Minibinder design against a Brevundimonas McjB domain protein

The target is the Microcin J25-processing protein McjB C-terminal domain-containing protein from Brevundimonas.

Target sequence: MTINDPIWCAPGVFFAQVQDDIVVLDLNADQYHCLIDAAASIETADSGALRARDEATALELISAGLATSTPQDARRPHPPSARVELDNPTGAPSPAEILQAGAALFAAGLACRGKSILDLIAADVRRAARPDEAAAAEASRIVAAARAALPWIPLEGECLQRSYQLRRLLRRHGVPVDWVFGVRTWPFGAHCWLQIGDRVVADRLERVRRYTPIMSAP

Starting minibinder: MVDADMFRSGKWVAFRMPFGDQTFVAYLKISEEEGREILNGLRRSDEKNLPKTFQELVEKVKARR

Predicted structure:
């Protein structure tokens, strides 16, 4: 292998540069790696292409199963950078809407227990992303129902569970969303959230902007 | 009190530690002696402040280079 040979993120493995660091998400191992100061040695691209600045680095990545010399298809781009939060709905959800949302959220909360990120990704690759403004308005109403129902659901959870619950509810109503996984360093952390285009769904813009997208699923 | 491990991976010294619901493995190109200093600091630390403690320990080691 020469330094000019192309390498790619291994299947199920995602790289992101965060300032001077490289963060790696390995969905197969359900594991985050942070390679501190590694941006000097590894160039990343959203397409999944990688370039190591020396052969030893490339061999380390391949030996660890994080990279491959086997050509990989270009990955889909992330959704646009988050710019606004989803608007509030123009009316209150009905009691029936709240109850239906609550039942769906509870079922999804039970279904996600013990599952890895890879297990939870339910992408219908046949379904094209729907434009856009109509989806946002419909989502606002569904999110309001979900927000009203959530205090009644006896399942505690962090962003992964909450994102999954809401994604499943929105998809049930035909609203396509992007599920975005982001990372930060110093301090290290990961967060996931939903977007419709550049609109953040049920999360704060200022929180989401602290993270660099590393992986997304339709 | 913190369940932290240190190991070597090639030229990297690696630290496995819990961060909330997540586990991160952080890799640094430092000596084993520097790594043990960080590990000892992590093991003495409060789990609630672990990300900040790790950041401070790494900054201390880097500042001496």

All structures and binding outcomes here are computed predictions, not measurements.

1. The first candidate swaps F24Q, A26Q and Y27Q into the binder, and predicted binding is far weaker. All lie in the binder's third strand, which pairs with a target strand. F24 covered target Y32, F188, G189 and A190, A26 touched F188, and Y27 lay against target H33 and L35. Polar glutamines probably suit these largely nonpolar surfaces poorly, though no reliable pose emerges to show it. The starting sequence remains the working design.

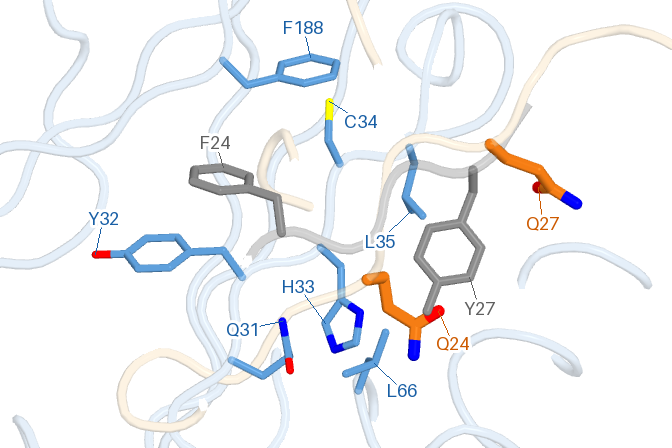
F24Q and Y27Q overlaid on the earlier pose near target Y32, H33, L35 and F188, with old side chains gray, new ones orange and target residues blue. These views use one predicted model apiece and draw its polar contacts as dashes; the text follows the consensus of the predictions, so the two can differ.

2. With D21S and V58A, the candidate ranks better. Loop residue D21 sat near the like charge of target E158, whereas neutral serine lightly brushes target D30 and L160. In the second helix, A58 keeps little of valine's contact with target W186. Binder F19 adds contacts with target Y32, G189 and A190. Relief of charge repulsion is a plausible cause, but neither swap is tested alone. This becomes the working design.

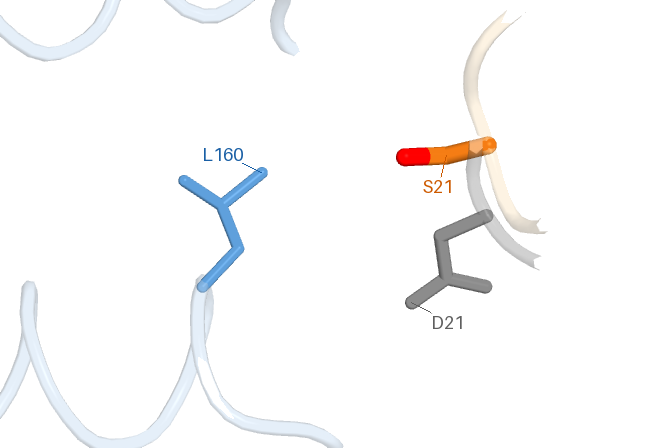
D21S near target L160, with the old binder overlaid on the new pose.

3. K11N, W12S and Q55W together reduce predicted binding. N11 loses the backbone hydrogen bond to target E60. In the second strand, serine gives up W12's contacts with target L35 and A38 and its hydrogen bond to E60. The new helix tryptophan spreads beyond target W186 and P187 to C34, T185 and F188, but apparently does not make up for those losses. The swaps are dropped.

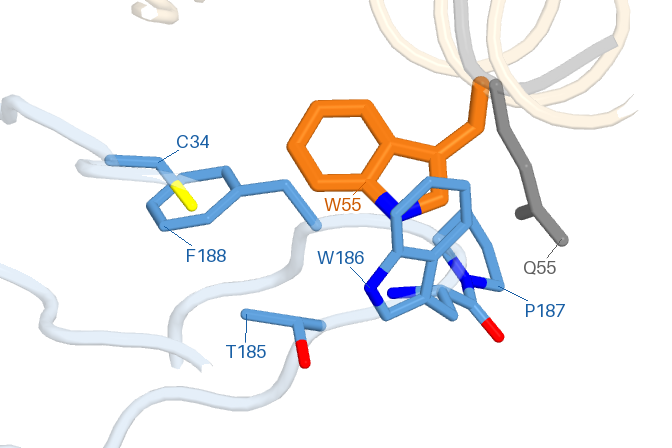
Q55W beside target C34, T185, W186, P187 and F188.

4. The pair F24H and V25A ranks far lower, and the complex can no longer be modelled reliably. F24 rested against target Y32, C34 and F188, while V25 touched target H33 and formed backbone hydrogen bonds with Y32 and C34. Histidine is more polar than phenylalanine, and alanine favors strands less than valine, so either could unsettle the pairing. Neither is kept.

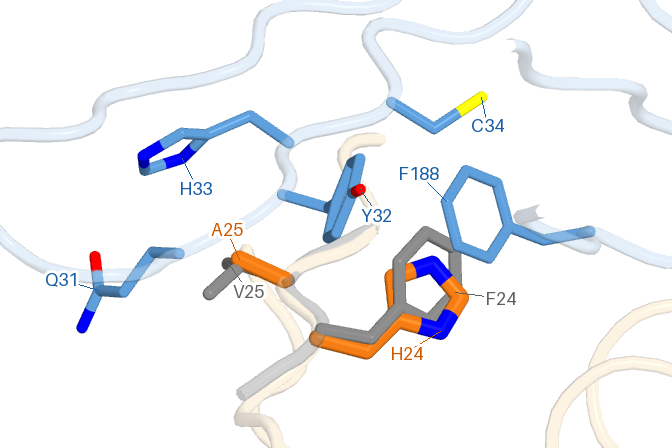
F24H and V25A overlaid on the earlier pose, near target Y32, H33, C34 and F188.

5. Combining F24Y, Q55P and E59R leaves predicted binding essentially unchanged. Tyrosine meets target Y32, C34 and F188 as phenylalanine did. In the second helix, P55 still touches target W186 and P187, and R59 still touches W186 despite the reversed charge. These preserved contacts may explain the tolerance. The working design stays as it is.

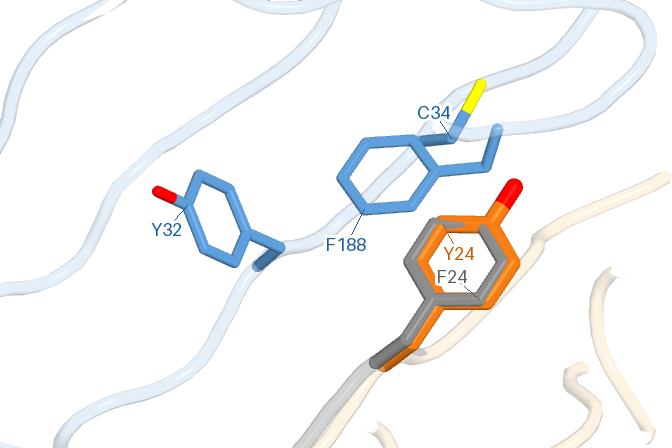
F24Y beside target Y32, C34 and F188.

6. After S9D and Y27M, predicted binding is much weaker, with no dependable pose. S9, in the first strand, only grazed target E60, but aspartate could bring a repelling charge there. Methionine lacks the ring and hydroxyl of Y27, which lay against target H33 and L35 and hydrogen-bonded to H33. Either change might be responsible, and both are discarded.

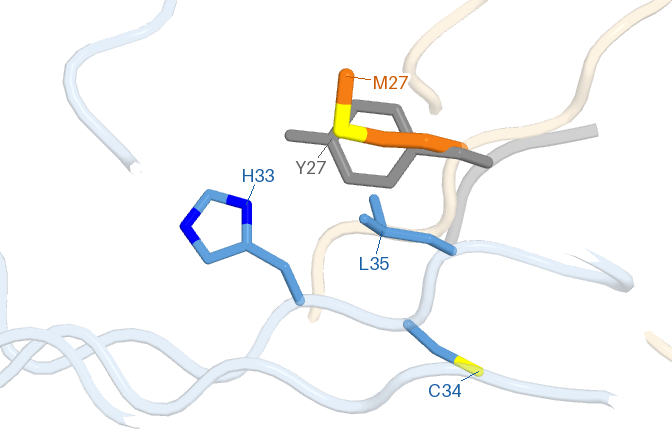
Y27M near target H33, C34 and L35.

7. F24L on its own improves predicted binding. Leucine keeps the nonpolar contacts with target Y32 and F188 but no longer reaches C34. Elsewhere, binder W12 gains contact with target I36, and binder K52 loses target P187. Position 24 evidently needs no aromatic ring. A smaller hydrophobic side chain may fit more comfortably, though the contacts do not clearly explain the gain. L24 joins the working design.

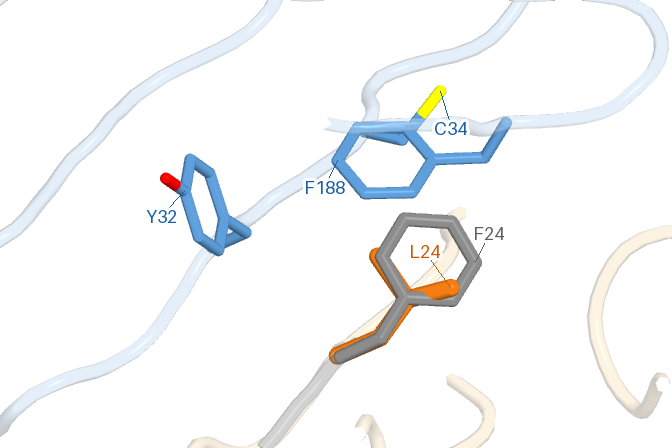
F24L beside target Y32, C34 and F188.

8. A candidate carrying W12Y, Y27S and Q55E ranks worse. Y12 only skims target I36, A38 and E60, where tryptophan sat against L35, I36 and A38. S27 retains the backbone hydrogen bonds to target C34 and I36 but loses the side-chain contacts with H33 and L35. E55 adds hydrogen bonds to the backbone of target W186 and F188, yet the lost aromatic coverage seems to matter more. None is adopted.

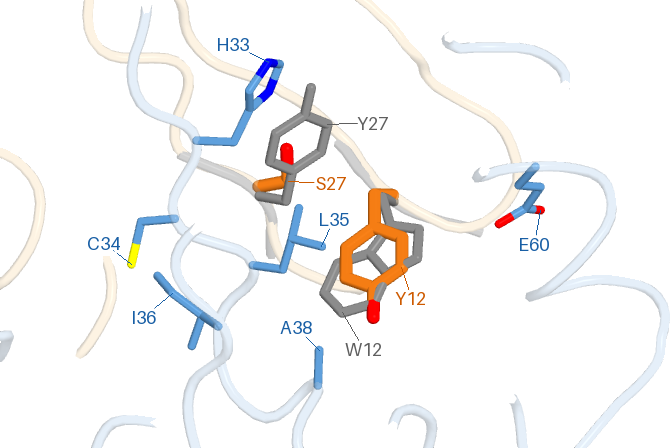
Y27S and W12Y near target H33, C34, L35, I36, A38 and E60.

9. Next come K11R, F54L and A58V, and predicted binding is stronger. Loop residue K11 had only marginal contact with target E60. Arginine forms salt bridges with target D54 and E60, hydrogen-bonds to T57, and bonds to E60 through its backbone. Its broad, positive guanidinium group suits this acidic patch and is the likeliest contributor, although it is not isolated here. L54 grazes target W186, where F54 had no steady contact, and the restored V58 touches W186 as alanine did. All three enter the working design.

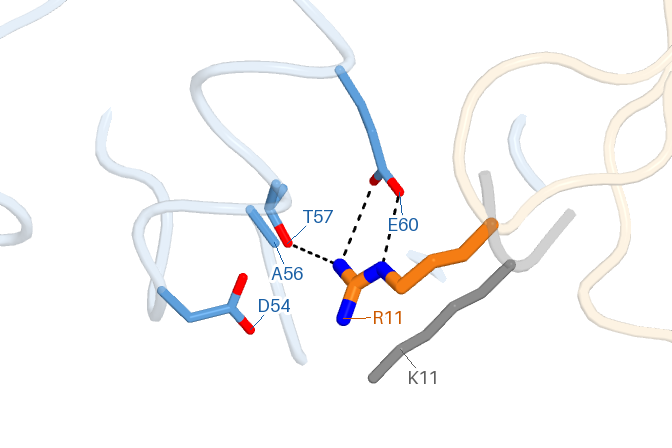
K11R beside target D54, A56, T57 and E60.

10. With R11Q, L28E and V58A, the binder ranks lower. Glutamine still hydrogen-bonds to target E60, but loses the salt bridges and the bond to T57. E28 keeps leucine's contact with target I36 while placing a charge against that nonpolar side chain, and A58 still meets target W186. The missing positive charge at 11 is a likely cost. The working design is retained.

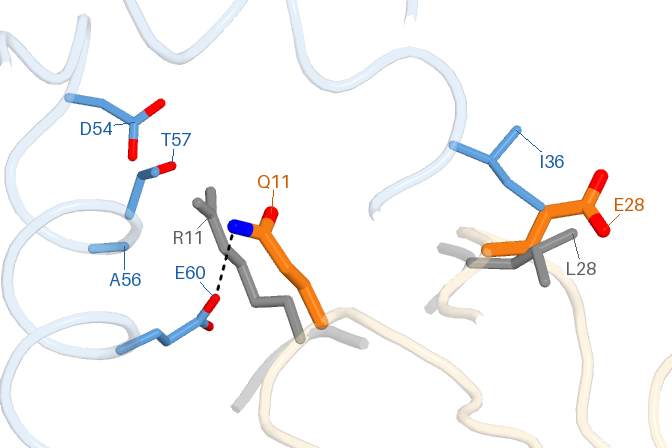
R11Q and L28E near target I36, D54, A56, T57 and E60.

11. Swapping in F19R and Y27I greatly reduces predicted binding. F19, in the second strand, covered target Y32, F188, G189 and A190. Arginine keeps F188 and A190 and bonds to the A190 backbone, but loses the others. I27 preserves the strand pairing and the contact with target L35 while giving up H33. Flat rings appear to serve these surfaces better, though the two effects cannot be separated. Both swaps are set aside.

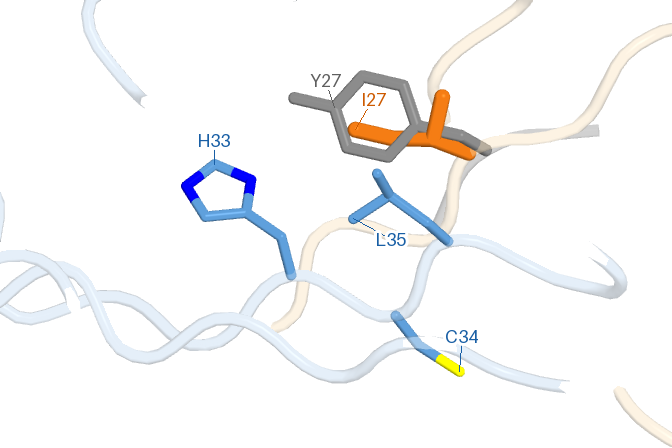
Y27I beside target H33, C34 and L35.

12. The single swap R11Y ranks far worse. Tyrosine makes no lasting target contact, so arginine's links to target D54, T57 and E60 disappear. The pose also shifts, and binder W12, T23 and V25 lose contacts with target A38, Q31 and H33, respectively. This suggests that R11 helps hold the binder in place, and it stays in the working design.

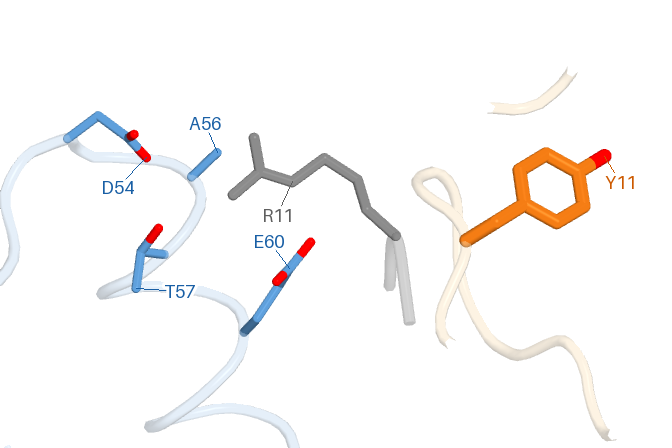
R11Y near target D54, A56, T57 and E60.

13. For F19L, A26S and Y27P, predicted binding is far weaker and the pose is uncertain. Leucine replaces the ring that covered target Y32 and F188 through A190, while A26 had only slight contact with target C34 and I36. Proline lacks a backbone NH, so it cannot fully reproduce Y27's pairing with C34 and I36, making it a strong suspect. The candidate is dropped.

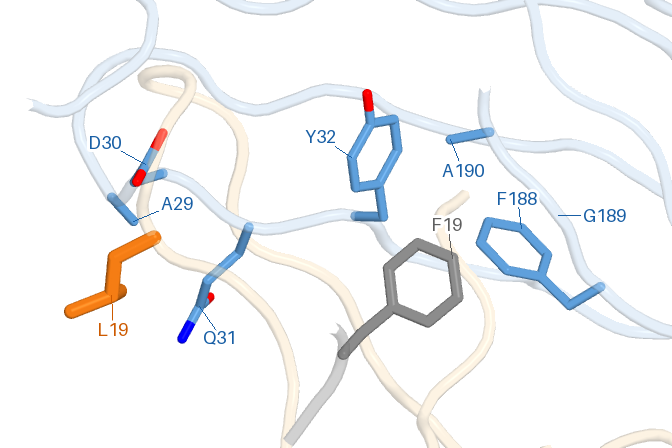
F19L overlaid on the earlier pose, near target Y32, F188, G189 and A190.

14. W12M with K62Y ranks lower. Methionine merely brushes target E60, losing tryptophan's hydrogen bond there and its contacts with target L35 and A38. In the second helix, tyrosine gives up K62's salt bridge with target D37 for faint contact with I36 and D37. Both losses could contribute, and neither swap is carried forward.

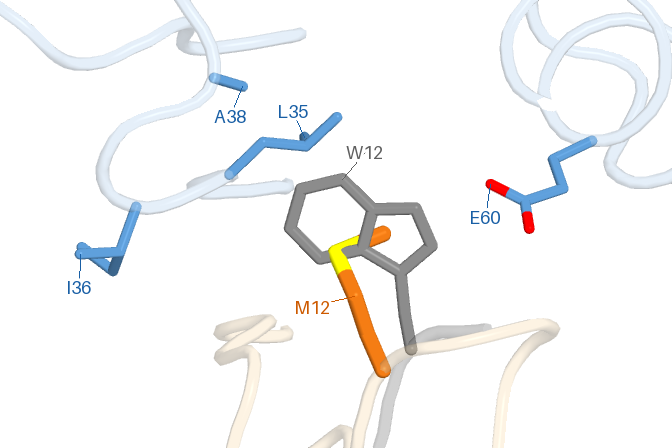
W12M near target L35, I36, A38 and E60.

15. Y27F and K52R leave the ranking about level. Phenylalanine keeps the contacts with target H33 and L35 and the backbone pairing, losing only the hydrogen bond to H33. The ring therefore seems more important than the hydroxyl. R52, in the second helix, touches target P187 more lightly than lysine did. The working design is unchanged.

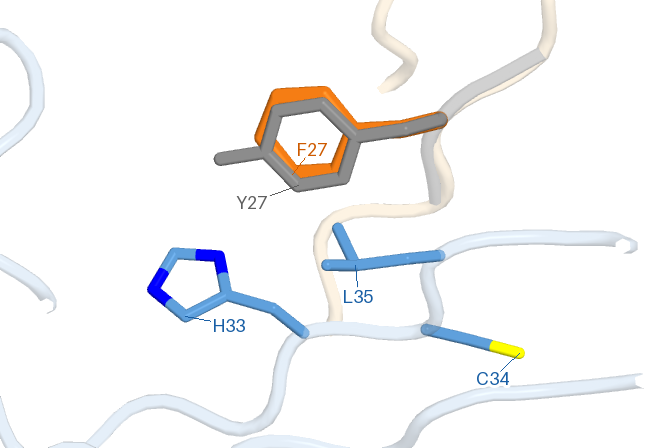
Y27F beside target H33, C34 and L35.

16. With L28M, L54E and K62M, predicted binding is much reduced. M28 still meets target I36, and E54 loses leucine's slight contact with target W186. M62 trades the salt bridge with target D37 for contacts with C34, I36, W186 and F188, while binder Q55 and V58 lose W186. The lost salt bridge and a new charge near a nonpolar surface may both hurt. These swaps are not kept.

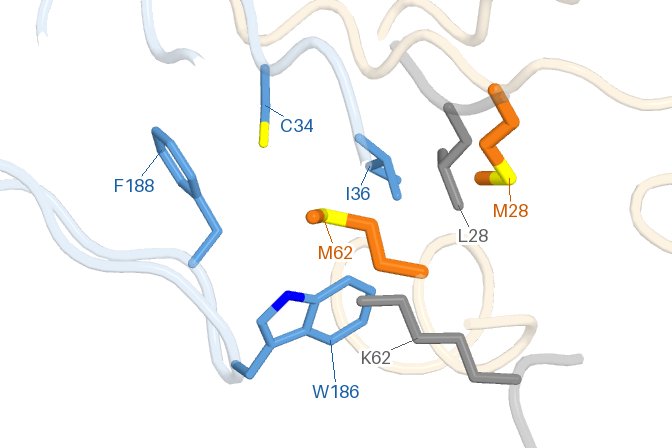
K62M and L28M near target C34, I36, W186 and F188, with the old binder overlaid on the new pose.

The best design overall is candidate 9, which carries K11R, D21S, F24L and F54L relative to the start. It ranks far better than the starting binder, and its interface is predicted with confidence.

Final sequence: MVDADMFRSGRWVAFRMPFGSQTLVAYLKISEEEGREILNGLRRSDEKNLPKTLQELVEKVKARR

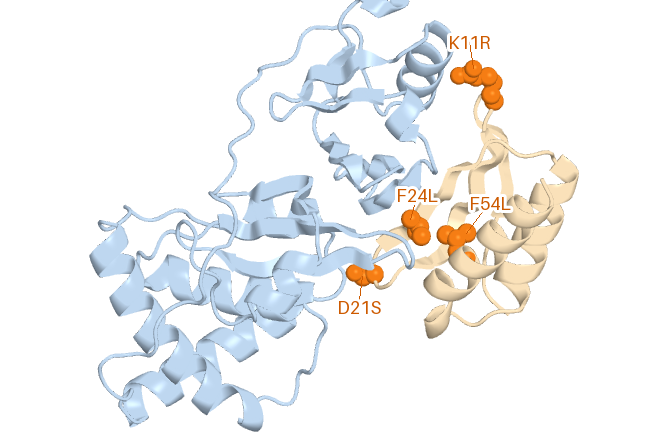
The final complex, with the target pale blue, the binder pale orange and side chains that differ from the start as orange spheres.

The predictions favor a binder strand whose T23, V25 and Y27 pair through the backbone with target D30, Y32, C34 and I36. Around it, they favor an aromatic ring at binder position 27 for target H33 and L35, and F19 with L24 for the surface around target Y32 and F188. Binder W12 suits target L35, A38 and E60, while L28 covers target I36 and V58 meets target W186. The best-supported charge is arginine at binder position 11, facing target D54 and E60, with K62 opposite target D37 a plausible further help.

The predictions argue against tyrosine at binder position 11. On the less certain evidence of combined swaps, they also disfavor losing the ring at 27, replacing W12 or F19, glutamine or histidine at 24, proline in the pairing strand, and an acidic residue at 21 near target E158.